Q: What is the target?

A: A bacterial blue-light sensor of the FAD-using BLUF family, from Alphaproteobacteria.

Q: And where is the site for this nanobody?

Target sequence: MHRLVYFSNANLDLNLSAIEGMVEMSAERNRPRRISGALLYNGLNFLQILEGPRQALTPLYLQIRMDSRHSGVVKLVHERISMRSFPDWGMKLVCGAPEYVAVARETAPREGGLSAMVDGFFSVGQAAAFAEHR

Starting nanobody: QVQLVESGGGLVQAGGSLRLSCAASGYTSSIFIMGWFRQAPGKEREGVAAMFARTGSTLYADSVKGRFTISRDKGKNTVYLQMDSLKPEDTATYYCAALLISSSRSNAVQWGQGTQVTVSS

Structure prediction before any mutation:
């Protein structure tokens, strides 16, 4: 069982509805592959947490790097894990709106730096998301 | 924009230690994560350790947990990578990186020039 975390710059021509649709399609593709996780979106960037078998994550990450809906993909972590943080999610969208952030915090187990990672992403990303509208 | 200045690489015997430094300057308020990445010849660049700018929370690659420590100074613009119990497998070019929040669609990552770490057996 592995976890892969990446960061990227979201293309500015995406809207929230398109991102929601993308996550729904990802959830359908990910369940048969035993992949679960969350896609965090702050209005400018993605931070995605992927959990599953190494054999499933490796080809998925290659597809993600080629996806035109974002750029500047950087793999932060690829680690072995003993337990999933998102066992019930094929893929869950977490965006900068307070209701989405609260749900992610409630459903994520308190594992190592995972909760702090979500907090860190949205504390900065919320400010940046509002800066986009200037 | 952000500038990154790295130091601390070198040659060391297995079991030894090195400390890398990376000083950030410029528009540092846009930094979301400061981190260390490495790339061995013929391999993909991989994340080694990262720190979230606002919270100070850290992430580590599984291969370096317990041996490497990322930290920062009180000003929060300089991060360090303390590398202990070094192995020949740790031989790589090590890069400091700043992951940026930006509204301009510019590259989300600023990279340092890299510093070589060579661990001899």

A: It spans a sheet face bearing target Phe7, Val74 and Val77, and a neighbouring helix bearing Met117 and Phe121. Numbering is sequential along each chain, not an antibody scheme. All structures and binding effects here are predicted rather than measured. Each variant changes the binder and is compared with the reference, the best design so far.

Q: Are Phe32Tyr and Leu100Tyr together an improvement or a regression?

A: Neither; predicted binding is on par, so the reference stays. In CDR1, Phe32 lies against target Phe7, Phe121 and Val124. Tyrosine trades Val124 for Gly120 and hydrogen-bonds to the target's Met117 backbone, with no net benefit for the pair. Position 100, in CDR3, only grazes the target either way.

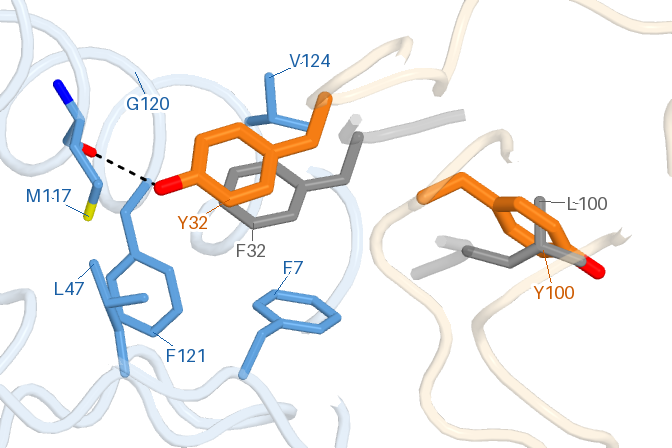
Phe32Tyr and Leu100Tyr near target Phe7, Met117 and Phe121, with old side chains gray, new ones orange and target residues blue. Only one of the repeated predictions is pictured each time, with dashes for its possible hydrogen bonds; the text follows the consensus of the predictions, so the two can differ.

Q: Is binding stronger or weaker with Phe52Leu?

A: About equal in the prediction, and it is not kept. This CDR2 residue holds on to target Met117 and swaps Gly120 for Ala116, which suggests the helix does not need an aromatic ring here.

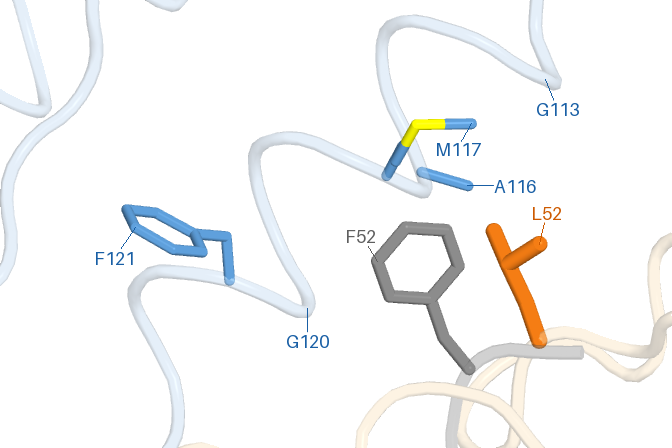
Phe52Leu beside target Ala116, Met117 and Gly120.

Q: How do Phe52Trp and Thr55Tyr affect recognition?

A: Predicted recognition suffers. Phe52 rests on target Met117 and Gly120, while Thr55 skims Ala116 and Gly120. The variant cannot be placed reliably, so its contacts are unknown, but two enlarged side chains may crowd CDR2 against the helix.

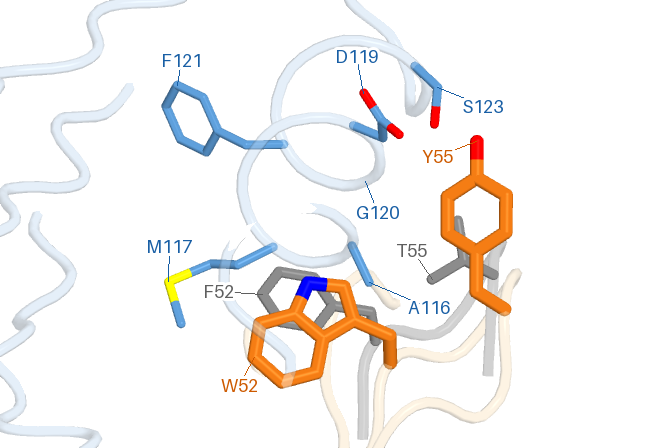
Phe52Trp and Thr55Tyr near target Ala116, Met117 and Gly120.

Q: Leu99Val with Ser102Ile: keep, cut or indifferent?

A: Cut; computed binding worsens sharply, and the pose becomes uncertain. In CDR3, Leu99 contacts target Phe7, and Ser102 brushes Asn9 and Leu44. Valine may be too short to reach the ring, or isoleucine may disturb the loop.

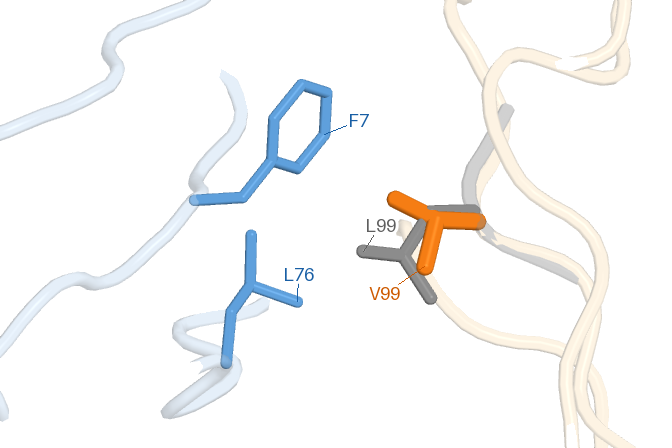
Leu99Val near target Phe7 and Leu76.

Q: Would Arg105Ala and Ala108Leu compromise the binder's hold?

A: Yes, the predicted hold is far weaker, with no dependable pose. Arg105 in CDR3 leans on target Leu12, and Ala108 sits just off Phe7 and Asn9. Losing arginine's reach or forcing in a branched leucine could each be responsible.

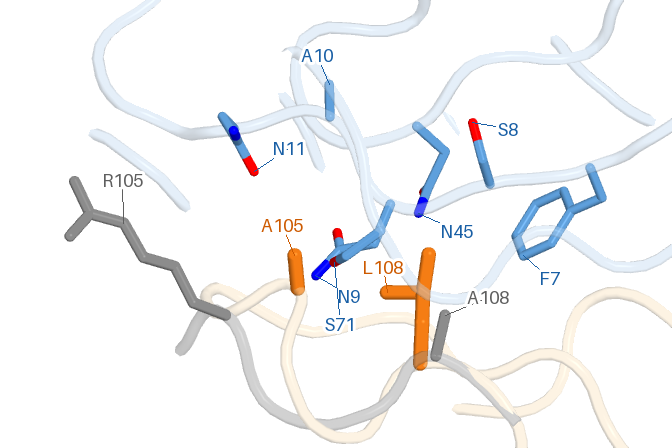
Ala108Leu and Arg105Ala, laid onto the reference's pose, near target Phe7, Asn9 and Asn45.

Q: Do Leu59Glu and Arg105Asn improve on the reference?

A: No, they are a predicted regression, and the binder's placement is unclear. Leu59 in CDR2 covers target Val77 and Met117, a greasy surface that probably suits a carboxylate poorly. Arg105, the partner of target Leu12, is also replaced, so the blame cannot be assigned.

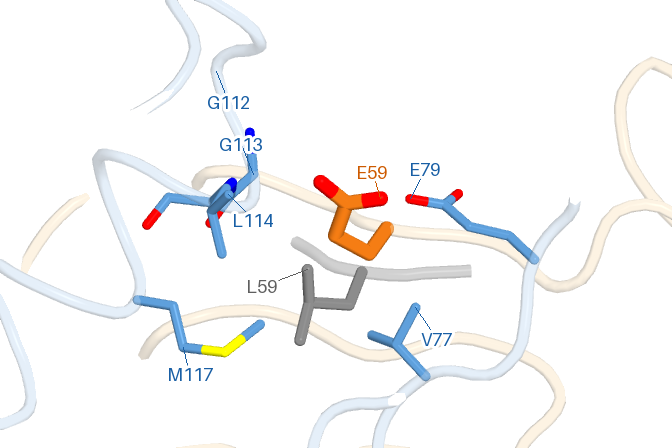
Leu59Glu near target Val77, Glu79 and Met117.

Q: Stronger or weaker with Arg54Met alone?

A: Weaker, by prediction. Arg54 in CDR2 lies along target Ser123 and Val124, and with methionine no trustworthy pose emerges. Both side chains are long, so arginine's charged, polar tip may matter, although its contacts do not show why.

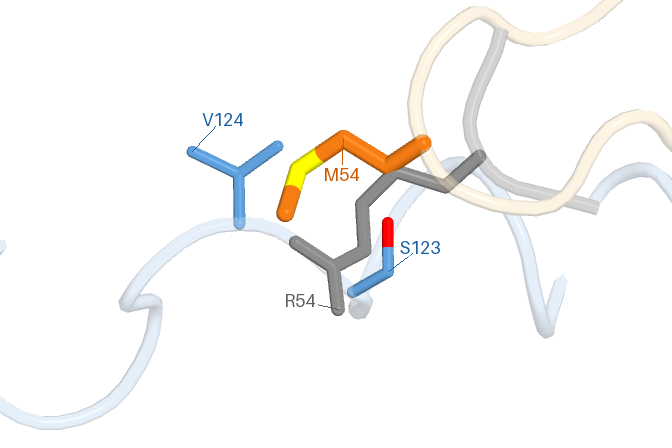
Arg54Met beside target Ser123 and Val124.

Q: What do Leu100Asp and Ser106His do to recognition?

A: It is expected to suffer, and the docking becomes doubtful. Leu100 has only glancing contact with target Phe7 and Asn45, while Ser106 makes a backbone hydrogen bond to Asn9. Such a bond needs no particular side chain, so the added charge or bulk may instead reshape CDR3.

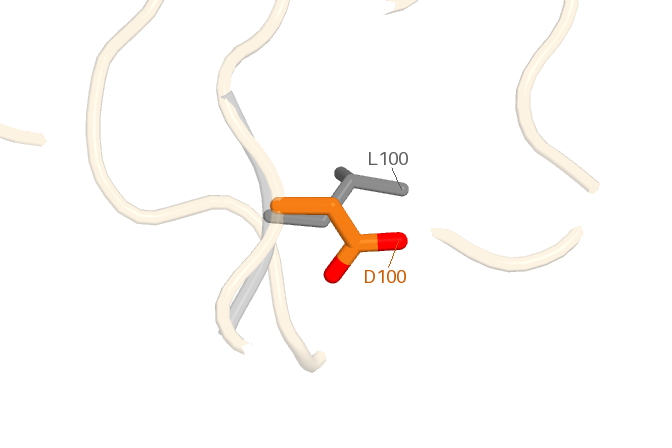
Leu100Asp, with no target residue close enough to be drawn.

Q: What is the call on Phe32Leu?

A: Keep; predicted binding improves greatly, and this becomes the reference. Leucine retains target Phe7 and Phe121 but eases off Val124, while binder Ile101 picks up target Leu44. Those contacts hardly explain so large a gain. A smaller, nonaromatic side chain may simply nest between the target's rings better than phenylalanine or tyrosine.

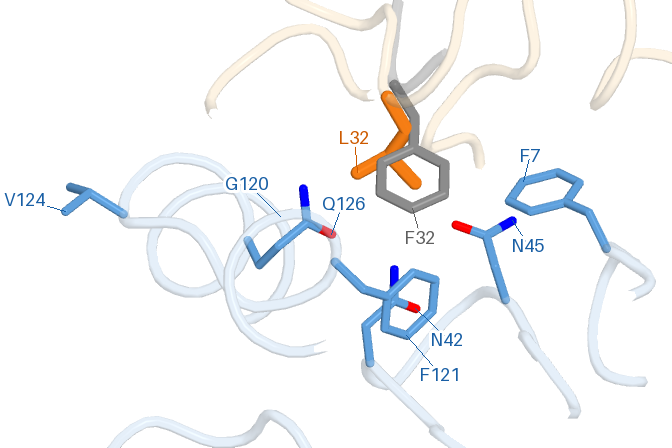
Phe32Leu near target Phe7, Phe121 and Val124.

Q: Would Leu99Tyr, Ile101Gly and Val109Ala loosen the hold?

A: Yes, severely in the prediction, leaving no credible pose. In the reference, Leu99 meets target Phe7 and Leu76, Ile101 meets Leu44 and Gln126, and Val109 meets Val74. The variant trims away two nonpolar side chains and enlarges another, plausibly spoiling CDR3's fit.

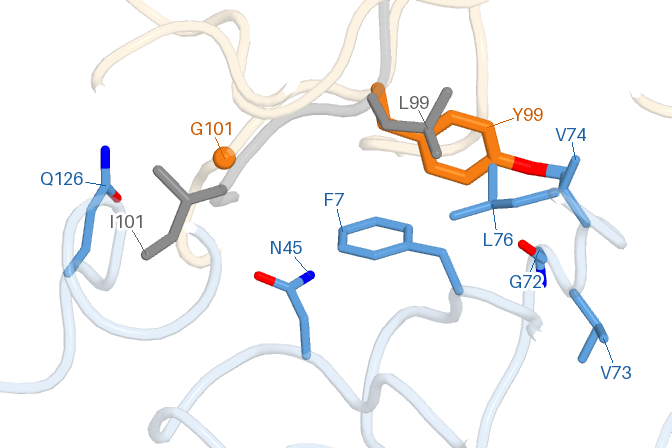
Leu99Tyr and Ile101Gly near target Phe7, Leu76 and Gln126.

Q: Ile33Val with Asn107Asp: improvement or regression?

A: A predicted regression. Ile33 in CDR1 just reaches target Phe7, Leu47 and Leu76, and Asn107 in CDR3 just reaches Asn9. Neither replacement stays in touch with the target. Such faint contacts explain little, though shortening position 33 may leave a gap.

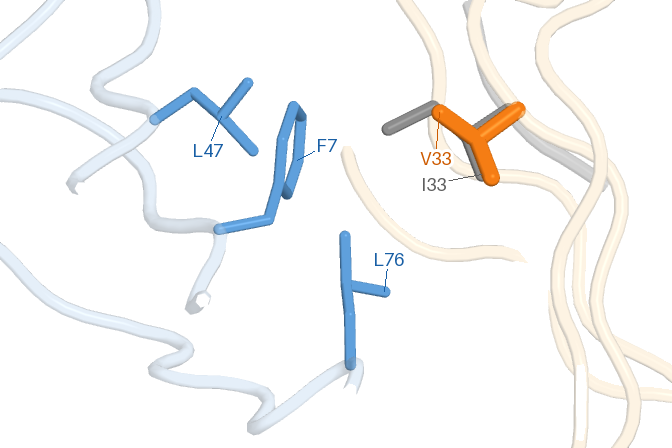
Ile33Val near target Phe7, Leu47 and Leu76.

Q: Is binding stronger or weaker with Arg54Ser, Thr55Ser and Ser102Pro?

A: Much weaker, as modelled. Ser54 hydrogen-bonds to target Ser123, where arginine lay alongside it. Thr55 had settled against target Asp119 and Gly120, but serine only skims Gly120. Pro102 remains marginal to the interface and may constrain CDR3. Binder Leu99 also loses target Leu76, so the new hydrogen bond apparently cannot offset the other effects.

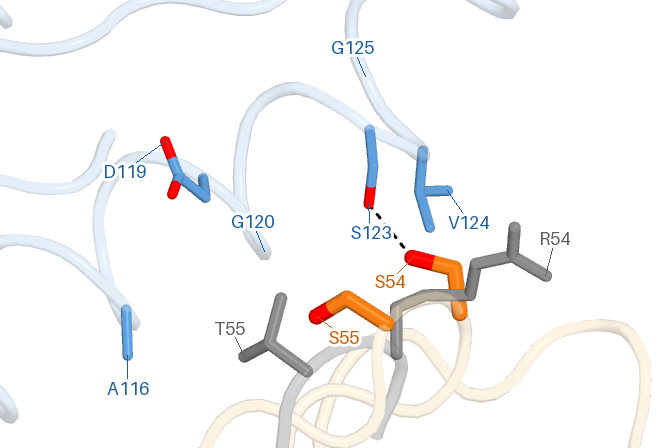
Arg54Ser and Thr55Ser near target Asp119, Gly120 and Ser123.

Q: How does recognition respond to Ile101Leu and Ser103Tyr?

A: It looks essentially the same in the prediction, so the reference stands. Position 101 keeps target Leu44 and exchanges Gln126 for Gly125. Its CDR3 neighbour at 103 moves from target Leu12 to Leu44 and Glu132. The pair seems to trade contacts of similar worth.

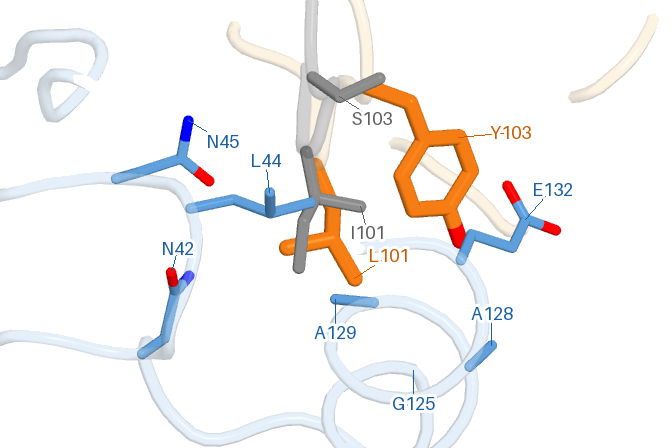
Ile101Leu and Ser103Tyr near target Leu44, Gly125 and Glu132.

Q: Keep or cut Ile33Phe?

A: Cut; predicted binding falls steeply, and no clear pose remains. Isoleucine's light touch on target Phe7, Leu47 and Leu76 evidently does not mean there is room for a ring. Together with the valine variant, this suggests a narrow size preference.

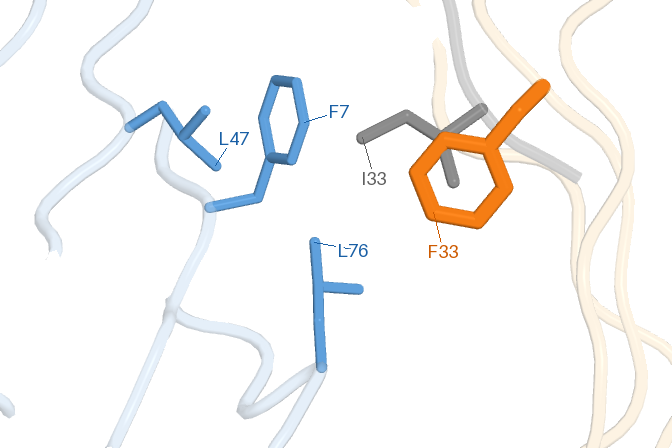
Ile33Phe near target Phe7, Leu47 and Leu76.

Q: Would Leu99Met and Ile101Phe compromise the hold?

A: Unlikely; the predicted hold tightens, and both enter the reference. Flexible methionine keeps leucine's partners, target Phe7 and Leu76. Phenylalanine keeps target Leu44 and Gln126 and spreads onto Asn42 and Ala129. Binder Leu100 also gains a backbone hydrogen bond to target Asn45. The ring's broader coverage may help, but neither change is tested alone.

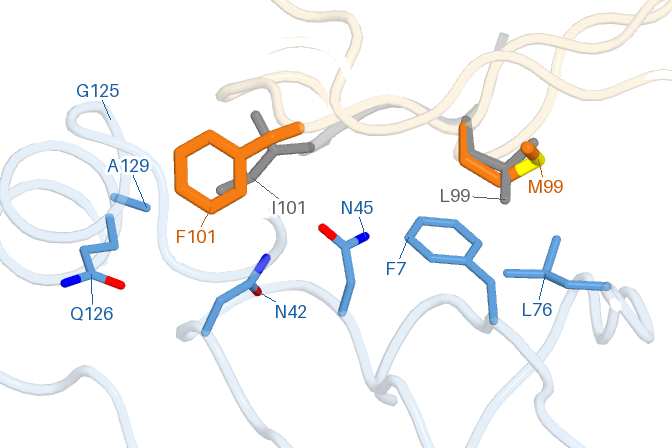
Ile101Phe and Leu99Met near target Phe7, Asn42, Leu76 and Ala129.

Q: Are Ser103Arg and Ala108Pro a step forward or back?

A: Forward in predicted binding, and both are carried on. Ser103 only brushes target Leu44, whereas arginine lies against it and forms a salt bridge with Glu132. Proline adds target Phe7 and Gly72 to alanine's contact with Asn9. Its compact ring may fit where leucine, in an earlier pair, seemed not to, and may steady CDR3.

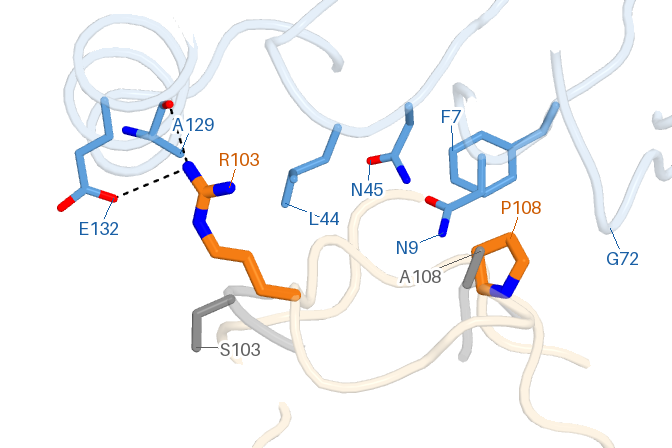
Ala108Pro and Ser103Arg near target Phe7, Asn9, Leu44 and Glu132.

Q: Stronger or weaker with Phe52Ala, Ser57Gly and Thr58Tyr?

A: Stronger, by computation, and this becomes the reference. In CDR2, Ala52 keeps target Met117 but gives up Leu47 and Gly120. Gly57 loses serine's hydrogen bond to the target's Gly113 backbone and its firm contact with Ala116. Tyr58 reaches target Gly112, where threonine had no lasting contact. Binder Ile33 gains target Met117 and framework Phe37 gains Leu76, so a slimmer CDR2 may let the surfaces settle closer. The predicted gain comes despite binder Arg103 losing its salt bridge.

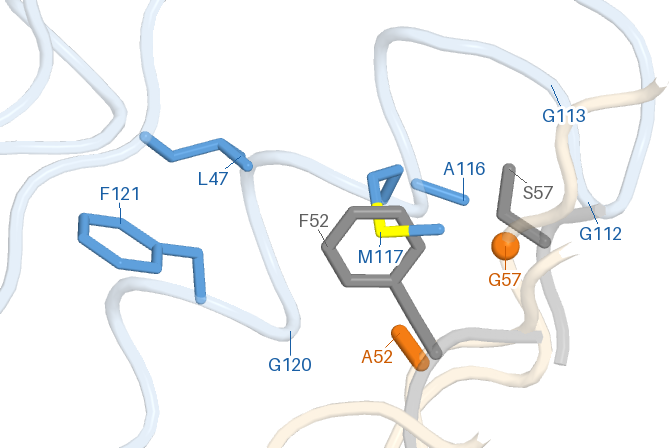
Phe52Ala and Ser57Gly near target Gly113, Ala116 and Met117.

Q: Which design is best overall?

A: That last variant, with a confidently modelled interface and far better predicted binding than the start. It carries Phe32Leu, Phe52Ala, Ser57Gly, Thr58Tyr, Leu99Met, Ile101Phe, Ser103Arg and Ala108Pro.

Final nanobody: QVQLVESGGGLVQAGGSLRLSCAASGYTSSILIMGWFRQAPGKEREGVAAMAARTGGYLYADSVKGRFTISRDKGKNTVYLQMDSLKPEDTATYYCAAMLFSRSRSNPVQWGQGTQVTVSS

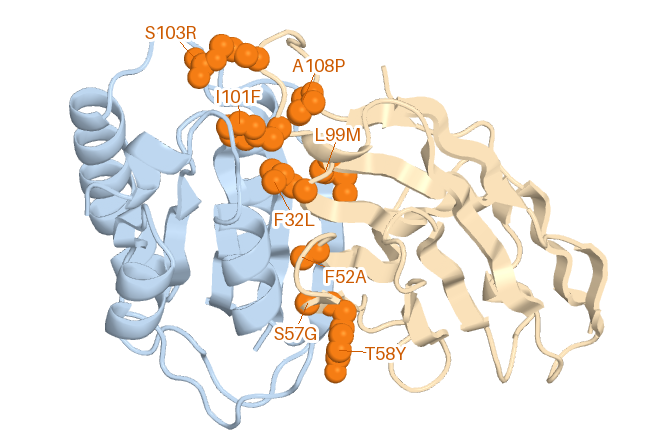
The final complex, with the target pale blue, the binder pale orange and side chains that differ from the start as orange spheres.

Q: What does this target want from a binder?

A: The predictions favor well-fitted nonpolar side chains over target Phe7, Val74, Leu76, Met117 and Phe121. The clearest single gain is leucine at binder position 32. Around it, the best design has isoleucine at 33, leucine at 59, methionine at 99, proline at 108 and valine at 109, supported by framework Phe37 and Trp111. An aromatic at 101 covers target Asn42 and Leu44, while small residues at 52 and 57 accompany Tyr58 near the helix. Apart from position 32, the gains belong to groups of changes.

Polar contacts line the rim. Binder Glu44, Asp62 and Lys65 pair with target Arg65, Arg80 and Glu79 respectively, though these framework positions are never varied, and CDR3 makes backbone hydrogen bonds to target Asn9, Asn45 and Ser71.

The predictions argue most directly against a ring at binder position 33 and against replacing Arg54. With less certainty, since the changes come in combination, they disfavor added bulk at 52 and 55, acids at 59, 100 and 107, valine or tyrosine at 99, losing Arg105, and trimming the nonpolar side chains at 101 and 109.